The target was Filamentation induced by cAMP protein Fic-like C-terminal domain-containing protein.

Target sequence: MIDEVTAVEGAPDVTDQVGTKQGLSKEQVDLLQTCVEEAPITRLMNVAGRSNRTKFRAAVLNPLLDSGLIEMTQPDSPRSPTQKYRLTALGKQILAKNKG

Starting nanobody, numbered sequentially along the chain: QVQLVESGGGLVQAGGSLRLSCAASGRTSSIKAMGWFRQAQGKEREFVATIIWSFGITYYTNSVKGRFTISRDDATNTVYLQMNSLKPEDTAIYYCAAMEKVSLETLGSPSGVAYWGQGTQVTVSS

All structures and binding effects described here were computed, and none was measured in the laboratory.

## Design 1

Two CDR2 mutations changed the binder's Phe55 to Gln and Tyr59 to Val. Phe55 had rested against target Leu24, Gln28, Pro63, Leu64, Ser67 and Leu69, and Tyr59 against Pro12, Val14 and Leu90. The modelled interaction weakened, so the starting nanobody remained the running best. No reliable pose emerged, perhaps because both aromatic rings were removed from largely nonpolar surfaces.

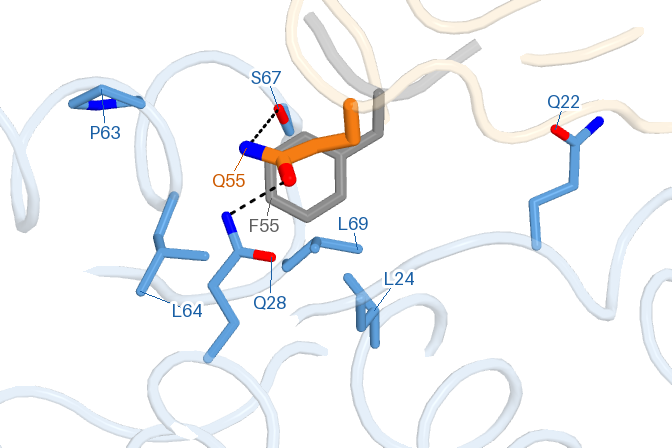
Phe55 to Gln near target Leu24, Pro63 and Leu69, with the old side chain gray, the new one orange and target residues blue. The close-ups each come from a single predicted structure, whose polar contacts are dashed; a bond that most other predictions lack is treated as absent in the text.

## Design 2

Binder Phe55 to Leu altered the same broad contact, while Gly108 to Asn replaced a CDR3 residue with no consistent target partner. The modelled interaction grew stronger, and this became the running best. Leu55 kept only target Ser67, and Asn108 grazed Pro12. These sparse contacts explained neither the gain nor which mutation caused it.

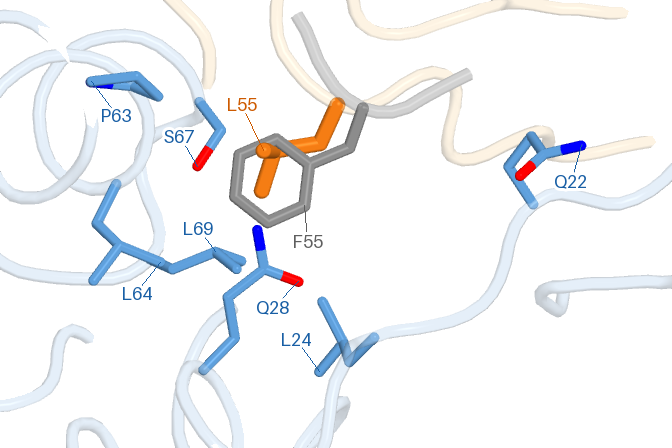
Phe55 to Leu near target Pro63, Leu64 and Ser67.

## Design 3

The binder received Tyr59 to Arg and, in CDR3, Leu104 to Gly. Tyr59 had brushed target Val14, Leu90 and Ile94, while Leu104 lay against Ala89 and Leu90. A weaker modelled interaction resulted, and both mutations were dropped. In a shifted pose, Arg59 formed a salt bridge with target Asp16, but Gly104 scarcely reached Leu90. The new charge pair probably could not offset the lost nonpolar packing.

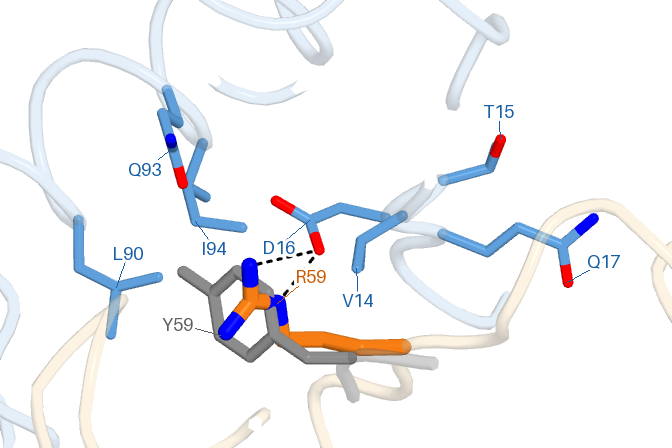
Tyr59 to Arg near target Val14, Asp16 and Leu90.

## Design 4

Binder Ser54 to Ala in CDR2 removed a hydroxyl that hydrogen-bonded to the backbone of target Pro63. Tyr59 to Met replaced the ring skimming Val14, Leu90 and Ile94. Together they strengthened the modelled interaction and were carried forward. Ala54 still touched Pro63, and Met59 settled against Val14 and Val18. The pose moved, bringing binder Ile57, Val102 and Leu107 onto target Leu69, Gly68 and Leu90, respectively. Flexible methionine may have allowed this closer fit, although its effect was not isolated.

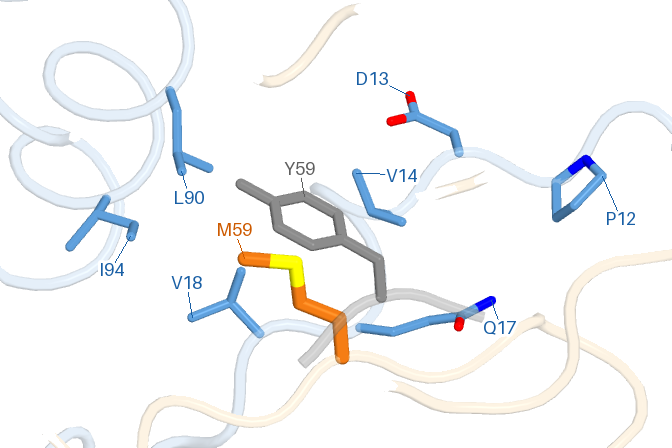
Tyr59 to Met near target Val14, Gln17 and Val18.

## Design 5

Binder Leu55 to Glu and, in CDR3, Val102 to Leu changed residues that both touched target Ser67, with Val102 also meeting Gly68. The modelled interaction became much weaker, and the running best stood. No dependable pose was found. A carboxylate beside nonpolar target residues, or extra bulk at position 102, could have been responsible.

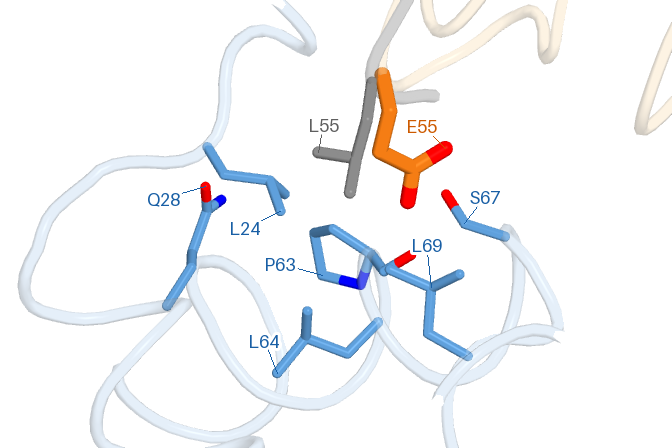
Leu55 to Glu, overlaid on the earlier pose, near target Leu64, Ser67 and Leu69.

## Design 6

The single binder mutation Leu104 to Val shortened a side chain lying against target Ala89, Leu90 and Gln93. This gave a stronger modelled interaction and a new running best. The pose shifted, and Val104 bridged Ala89 and Leu90 in a target helix with Pro12 and Val14 in a loop. Binder framework residues also engaged: Tyr60 met target Gly19, and Lys65 hydrogen-bonded to the Val18 backbone, despite nearing the like-charged Lys97. Compact valine probably let the binder sit closer.

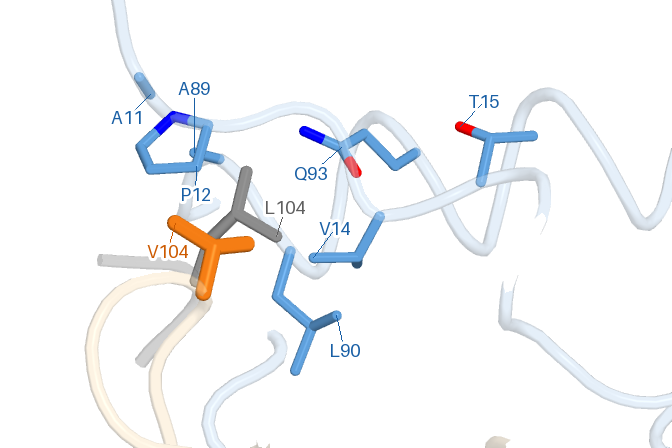
Leu104 to Val near target Pro12, Val14, Ala89 and Leu90.

## Design 7

Binder Thr58 to Phe in CDR2 was paired with Leu107 to Ile in CDR3. Thr58 had hydrogen-bonded through its backbone to target Gly19 and Gln22, and Leu107 had touched Leu90. The modelled interaction weakened sharply, and the pair was discarded. Phe58 kept the Gly19 bond and lay along Gly19, Thr20 and Lys21, while Ile107 had no regular partner. The ring may have forced the accompanying pose shift, which cost binder Lys32 its packing against target Asp66.

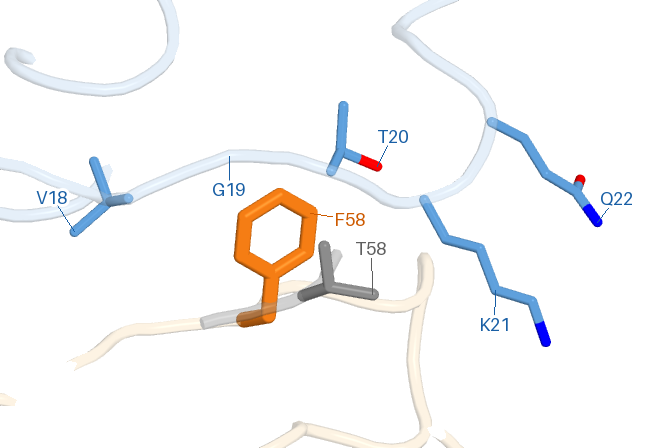
Thr58 to Phe near target Gly19, Thr20 and Lys21.

## Design 8

Binder Val102 to Lys and Val104 to Tyr enlarged two CDR3 residues. Val102 had contacted target Ser67 and Gly68, and Val104 had contacted Pro12, Val14, Ala89 and Leu90. The running best was retained, as the modelled interaction was far weaker. No credible pose was obtained, possibly because these sites lacked room for a long charged chain or an aromatic ring.

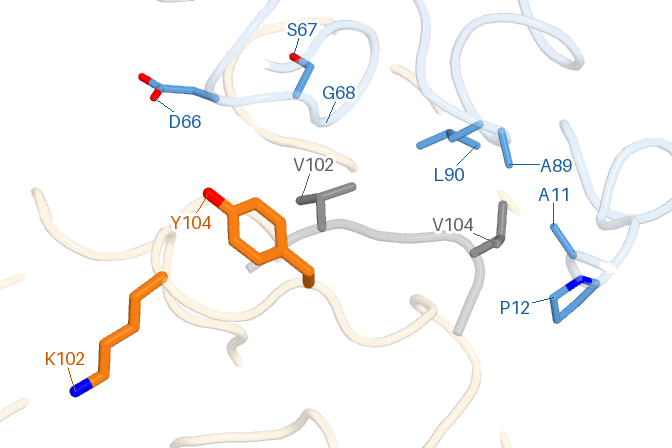
Val104 to Tyr and Val102 to Lys, overlaid on the earlier pose, near target Pro12, Ser67, Gly68 and Leu90.

## Design 9

Binder Met59 to Leu was combined with Leu107 to Ile. Met59 had sat against target Val14, Gln17 and Val18, and Leu107 against Leu90. The modelled interaction strengthened, making this the running best. Leu59 kept the same partners, while Ile107 only brushed Val14. Less flexible leucine may have filled the site at a lower cost in motion, but the contacts did not separate the two mutations.

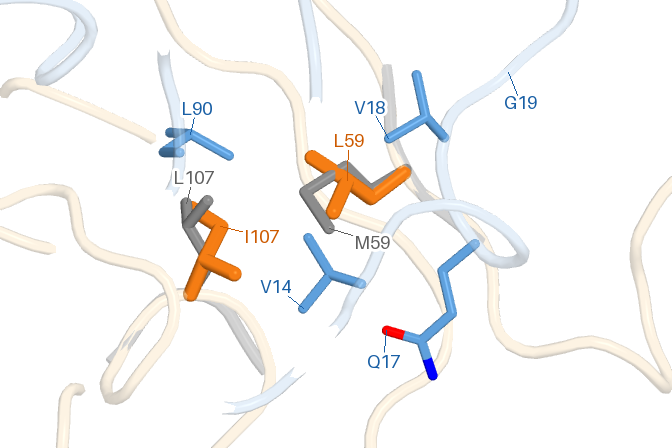
Met59 to Leu and Leu107 to Ile near target Val14, Val18 and Leu90.

## Design 10

Binder Leu55 to Phe and Leu59 to Tyr restored the starting aromatics in place of leucines touching target Ser67 and the Val14, Gln17 and Val18 patch, respectively. A far weaker modelled interaction followed, and neither was kept. Phe55 added target Gln28, Pro63 and Leu64, while Tyr59 met Val14 and Leu90. However, the pose moved and framework contacts with target Gln17, Val18 and Gly19 disappeared, suggesting that one or both rings held the binder off that segment.

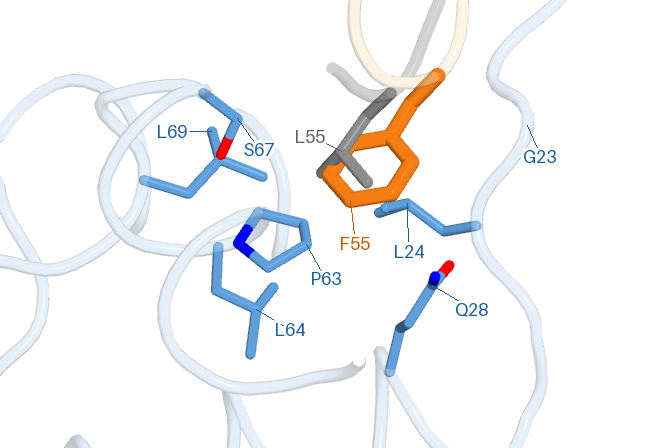
Leu55 to Phe near target Gln28, Pro63, Leu64 and Ser67.

## Design 11

Binder Leu59 to Lys alone placed a charge in the residue facing target Val14, Gln17 and Val18. It greatly weakened the modelled interaction and was set aside. In the altered pose, Lys59 merely grazed target Glu9, and binder Ile57 lost target Leu69 and Ile94. The valine-lined site probably disfavored burying a charge.

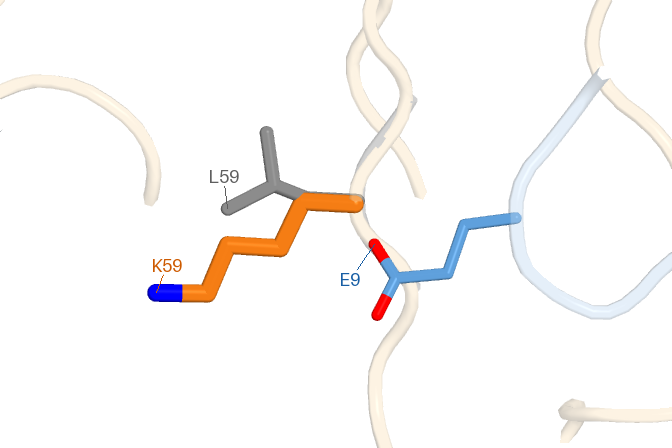
Leu59 to Lys near target Glu9, with the earlier binder overlaid on the new pose.

## Design 12

Binder Leu59 to Tyr accompanied Val104 to Leu. Leu59 had covered target Val14, Gln17 and Val18, and Val104 had nestled among Ala11, Pro12, Val14, Ala89 and Leu90. The modelled interaction was much weaker, leaving the running best unchanged. Tyr59 moved to target Pro12 and Leu104 to Val8, Ala89 and Leu90, while binder Thr58 lost its backbone bond with target Gly19. The added bulk likely displaced the binder.

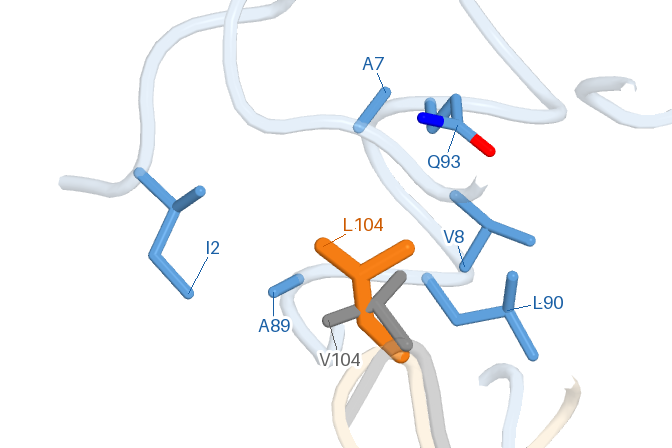
Val104 to Leu near target Val8, Ala89 and Leu90, with the earlier binder overlaid on the new pose.

## Design 13

Binder Leu59 to Asn substituted a similarly sized polar group against target Val14, Gln17 and Val18. The modelled interaction fell steeply, and leucine was retained. Asn59 made no lasting contact, the pose shifted, and the backbone bond to target Gly19 broke. The site thus appeared to need hydrophobicity as well as a suitable size.

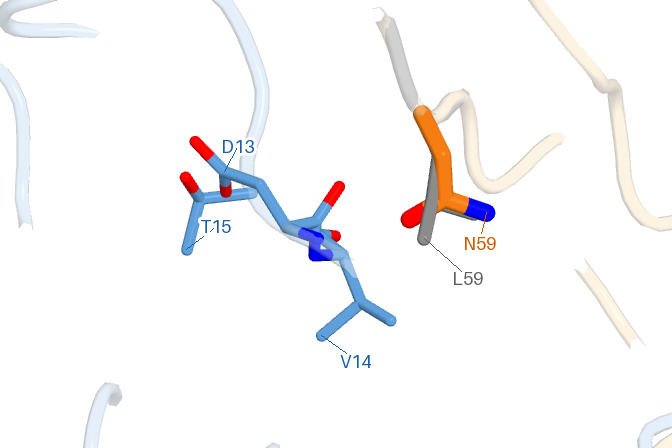
Leu59 to Asn near target Asp13, Val14 and Thr15, with the earlier binder overlaid on the new pose.

## Design 14

Binder Leu59 to Asn, at the same patch, was joined by Ile107 to Val, which trimmed a residue brushing target Val14. This design was not adopted, its modelled interaction being far weaker. Asn59 only skimmed target Lys97, Val107 had no stable partner, and backbone bonds to target Gln17 and Gly19 vanished. Asparagine alone could have accounted for the decline.

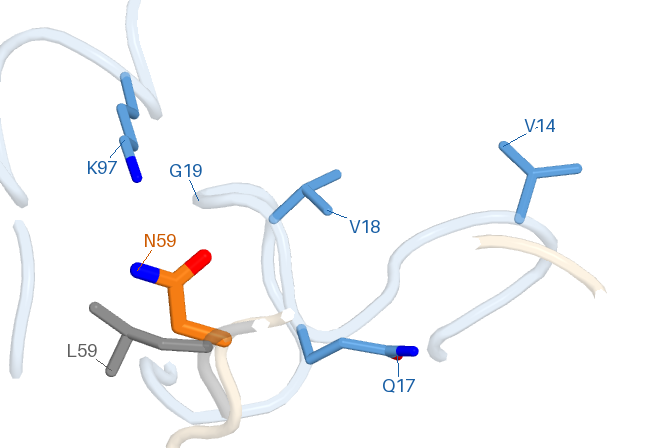
Leu59 to Asn near target Val14, Val18 and Lys97.

## Design 15

Binder Lys32 to Arg in CDR1 altered a salt bridge with target Asp66, and Leu55 to Asn replaced a contact with Ser67. The modelled interaction weakened severely, and both were dropped. No pose could be assigned with confidence. Since arginine preserved the charge, suspicion fell on the polar residue at position 55, though neither mutation was tested alone.

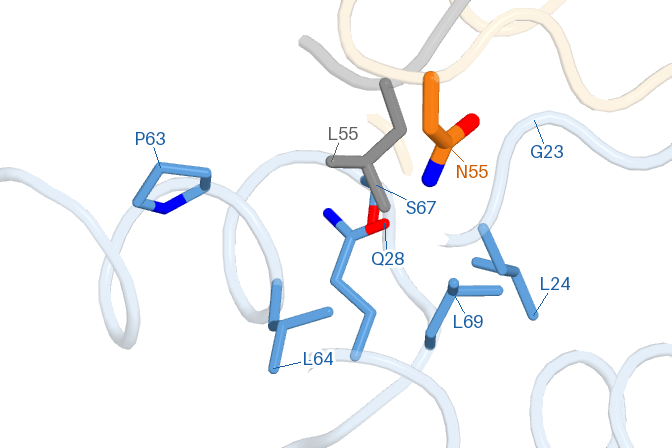
Leu55 to Asn near target Leu64, Ser67 and Leu69.

## Design 16

Binder Val104 to Leu lengthened the residue between the target's Ala11 to Val14 loop and its Leu90 helix. Asn108 to Gly removed a hydrogen bond to target Gln17. With a much weaker modelled interaction, this design did not replace the running best. Leu104 touched only Ala89, Leu90 and Gln93, Gly108 grazed Pro12, and the pose shifted. Both changes plausibly loosened the hold on the target's N-terminal segment.

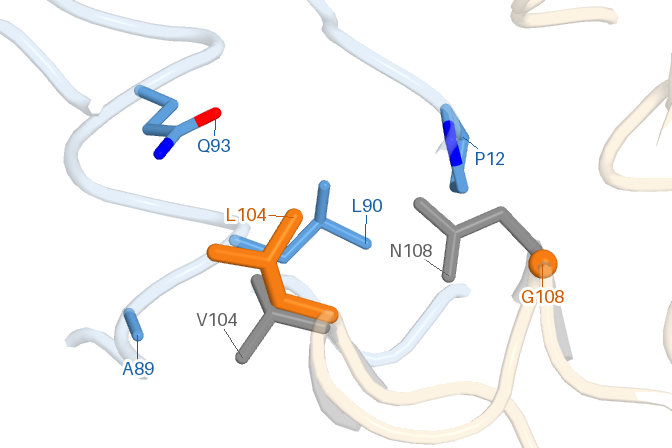
Val104 to Leu and Asn108 to Gly near target Pro12, Leu90 and Gln93, with the earlier binder overlaid on the new pose.

## Design 17

Binder Thr58 to Gln changed the residue backbone-bonded to target Gly19, and Val104 to Met changed the one spanning Ala11, Pro12, Val14, Ala89 and Leu90. The pair left the modelled interaction far weaker and was discarded. In a shifted pose, Gln58 brushed target Val14, Gln17 and Val18 without the Gly19 bond. Met104, like leucine, favored Ala89, Leu90 and Gln93, suggesting that longer chains fitted poorly beside the loop.

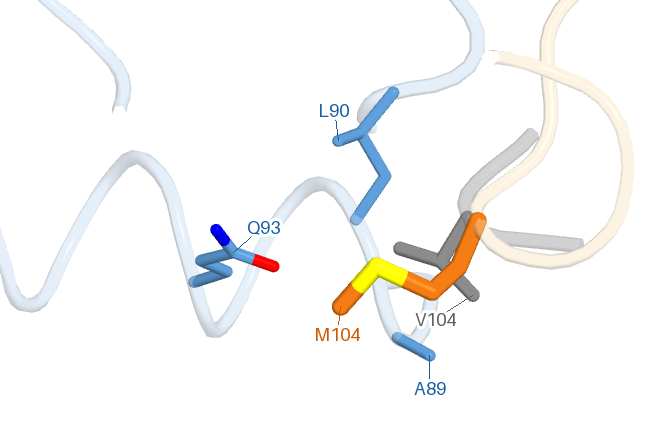
Val104 to Met near target Ala89, Leu90 and Gln93, with the earlier binder overlaid on the new pose.

## Design 18

Binder Ile107 to Thr made a residue lightly touching target Val14 smaller and more polar. The modelled interaction became markedly weaker, so isoleucine stayed. Thr107 still brushed Val14, and binder Thr58 gained a hydrogen bond to target Gln22, so the contacts did not explain the loss. Isoleucine may have helped to shape CDR3.

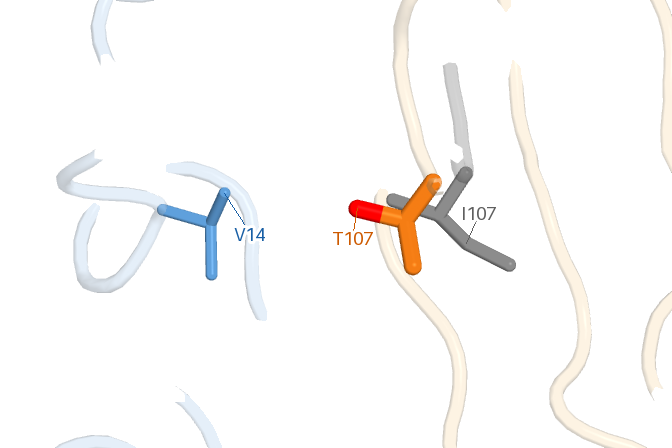
Ile107 to Thr near target Val14.

## Overall best design

Design 9 was the best overall, with a confidently predicted interface and a far stronger modelled interaction than the start. It carried Ser54 to Ala, Phe55 to Leu, Tyr59 to Leu, Leu104 to Val, Leu107 to Ile and Gly108 to Asn.

Final sequence: QVQLVESGGGLVQAGGSLRLSCAASGRTSSIKAMGWFRQAQGKEREFVATIIWALGITLYTNSVKGRFTISRDDATNTVYLQMNSLKPEDTAIYYCAAMEKVSVETINSPSGVAYWGQGTQVTVSS

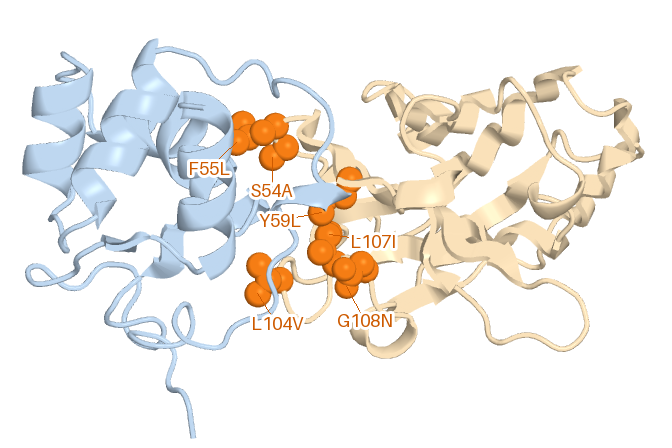
The final complex, with the target pale blue, the binder pale orange and side chains differing from the start as orange spheres.

The predictions favored compact hydrophobic residues at the binder's core positions: Leu59 against target Val14, Gln17 and Val18, and Val104 between the Ala11 to Val14 loop and the Leu90 helix. Ile107 was preferred to threonine despite its light contact. This fit came with backbone bonds from binder Thr58 and Tyr60 to target Gly19 and Gln17, and a hydrogen bond from Asn108 to Gln17. Around target Pro63 to Leu69, the favored binder kept nonpolar Ile52, Ala54, Leu55, Ile57 and Val102, with Lys32 paired to target Asp66.

The predictions most clearly disfavored charged or polar side chains at binder position 59 and leucine in place of Val104. Evidence from paired mutations also argued against tyrosine at 59, polar residues at 55, and larger side chains at 58, 102 and 104.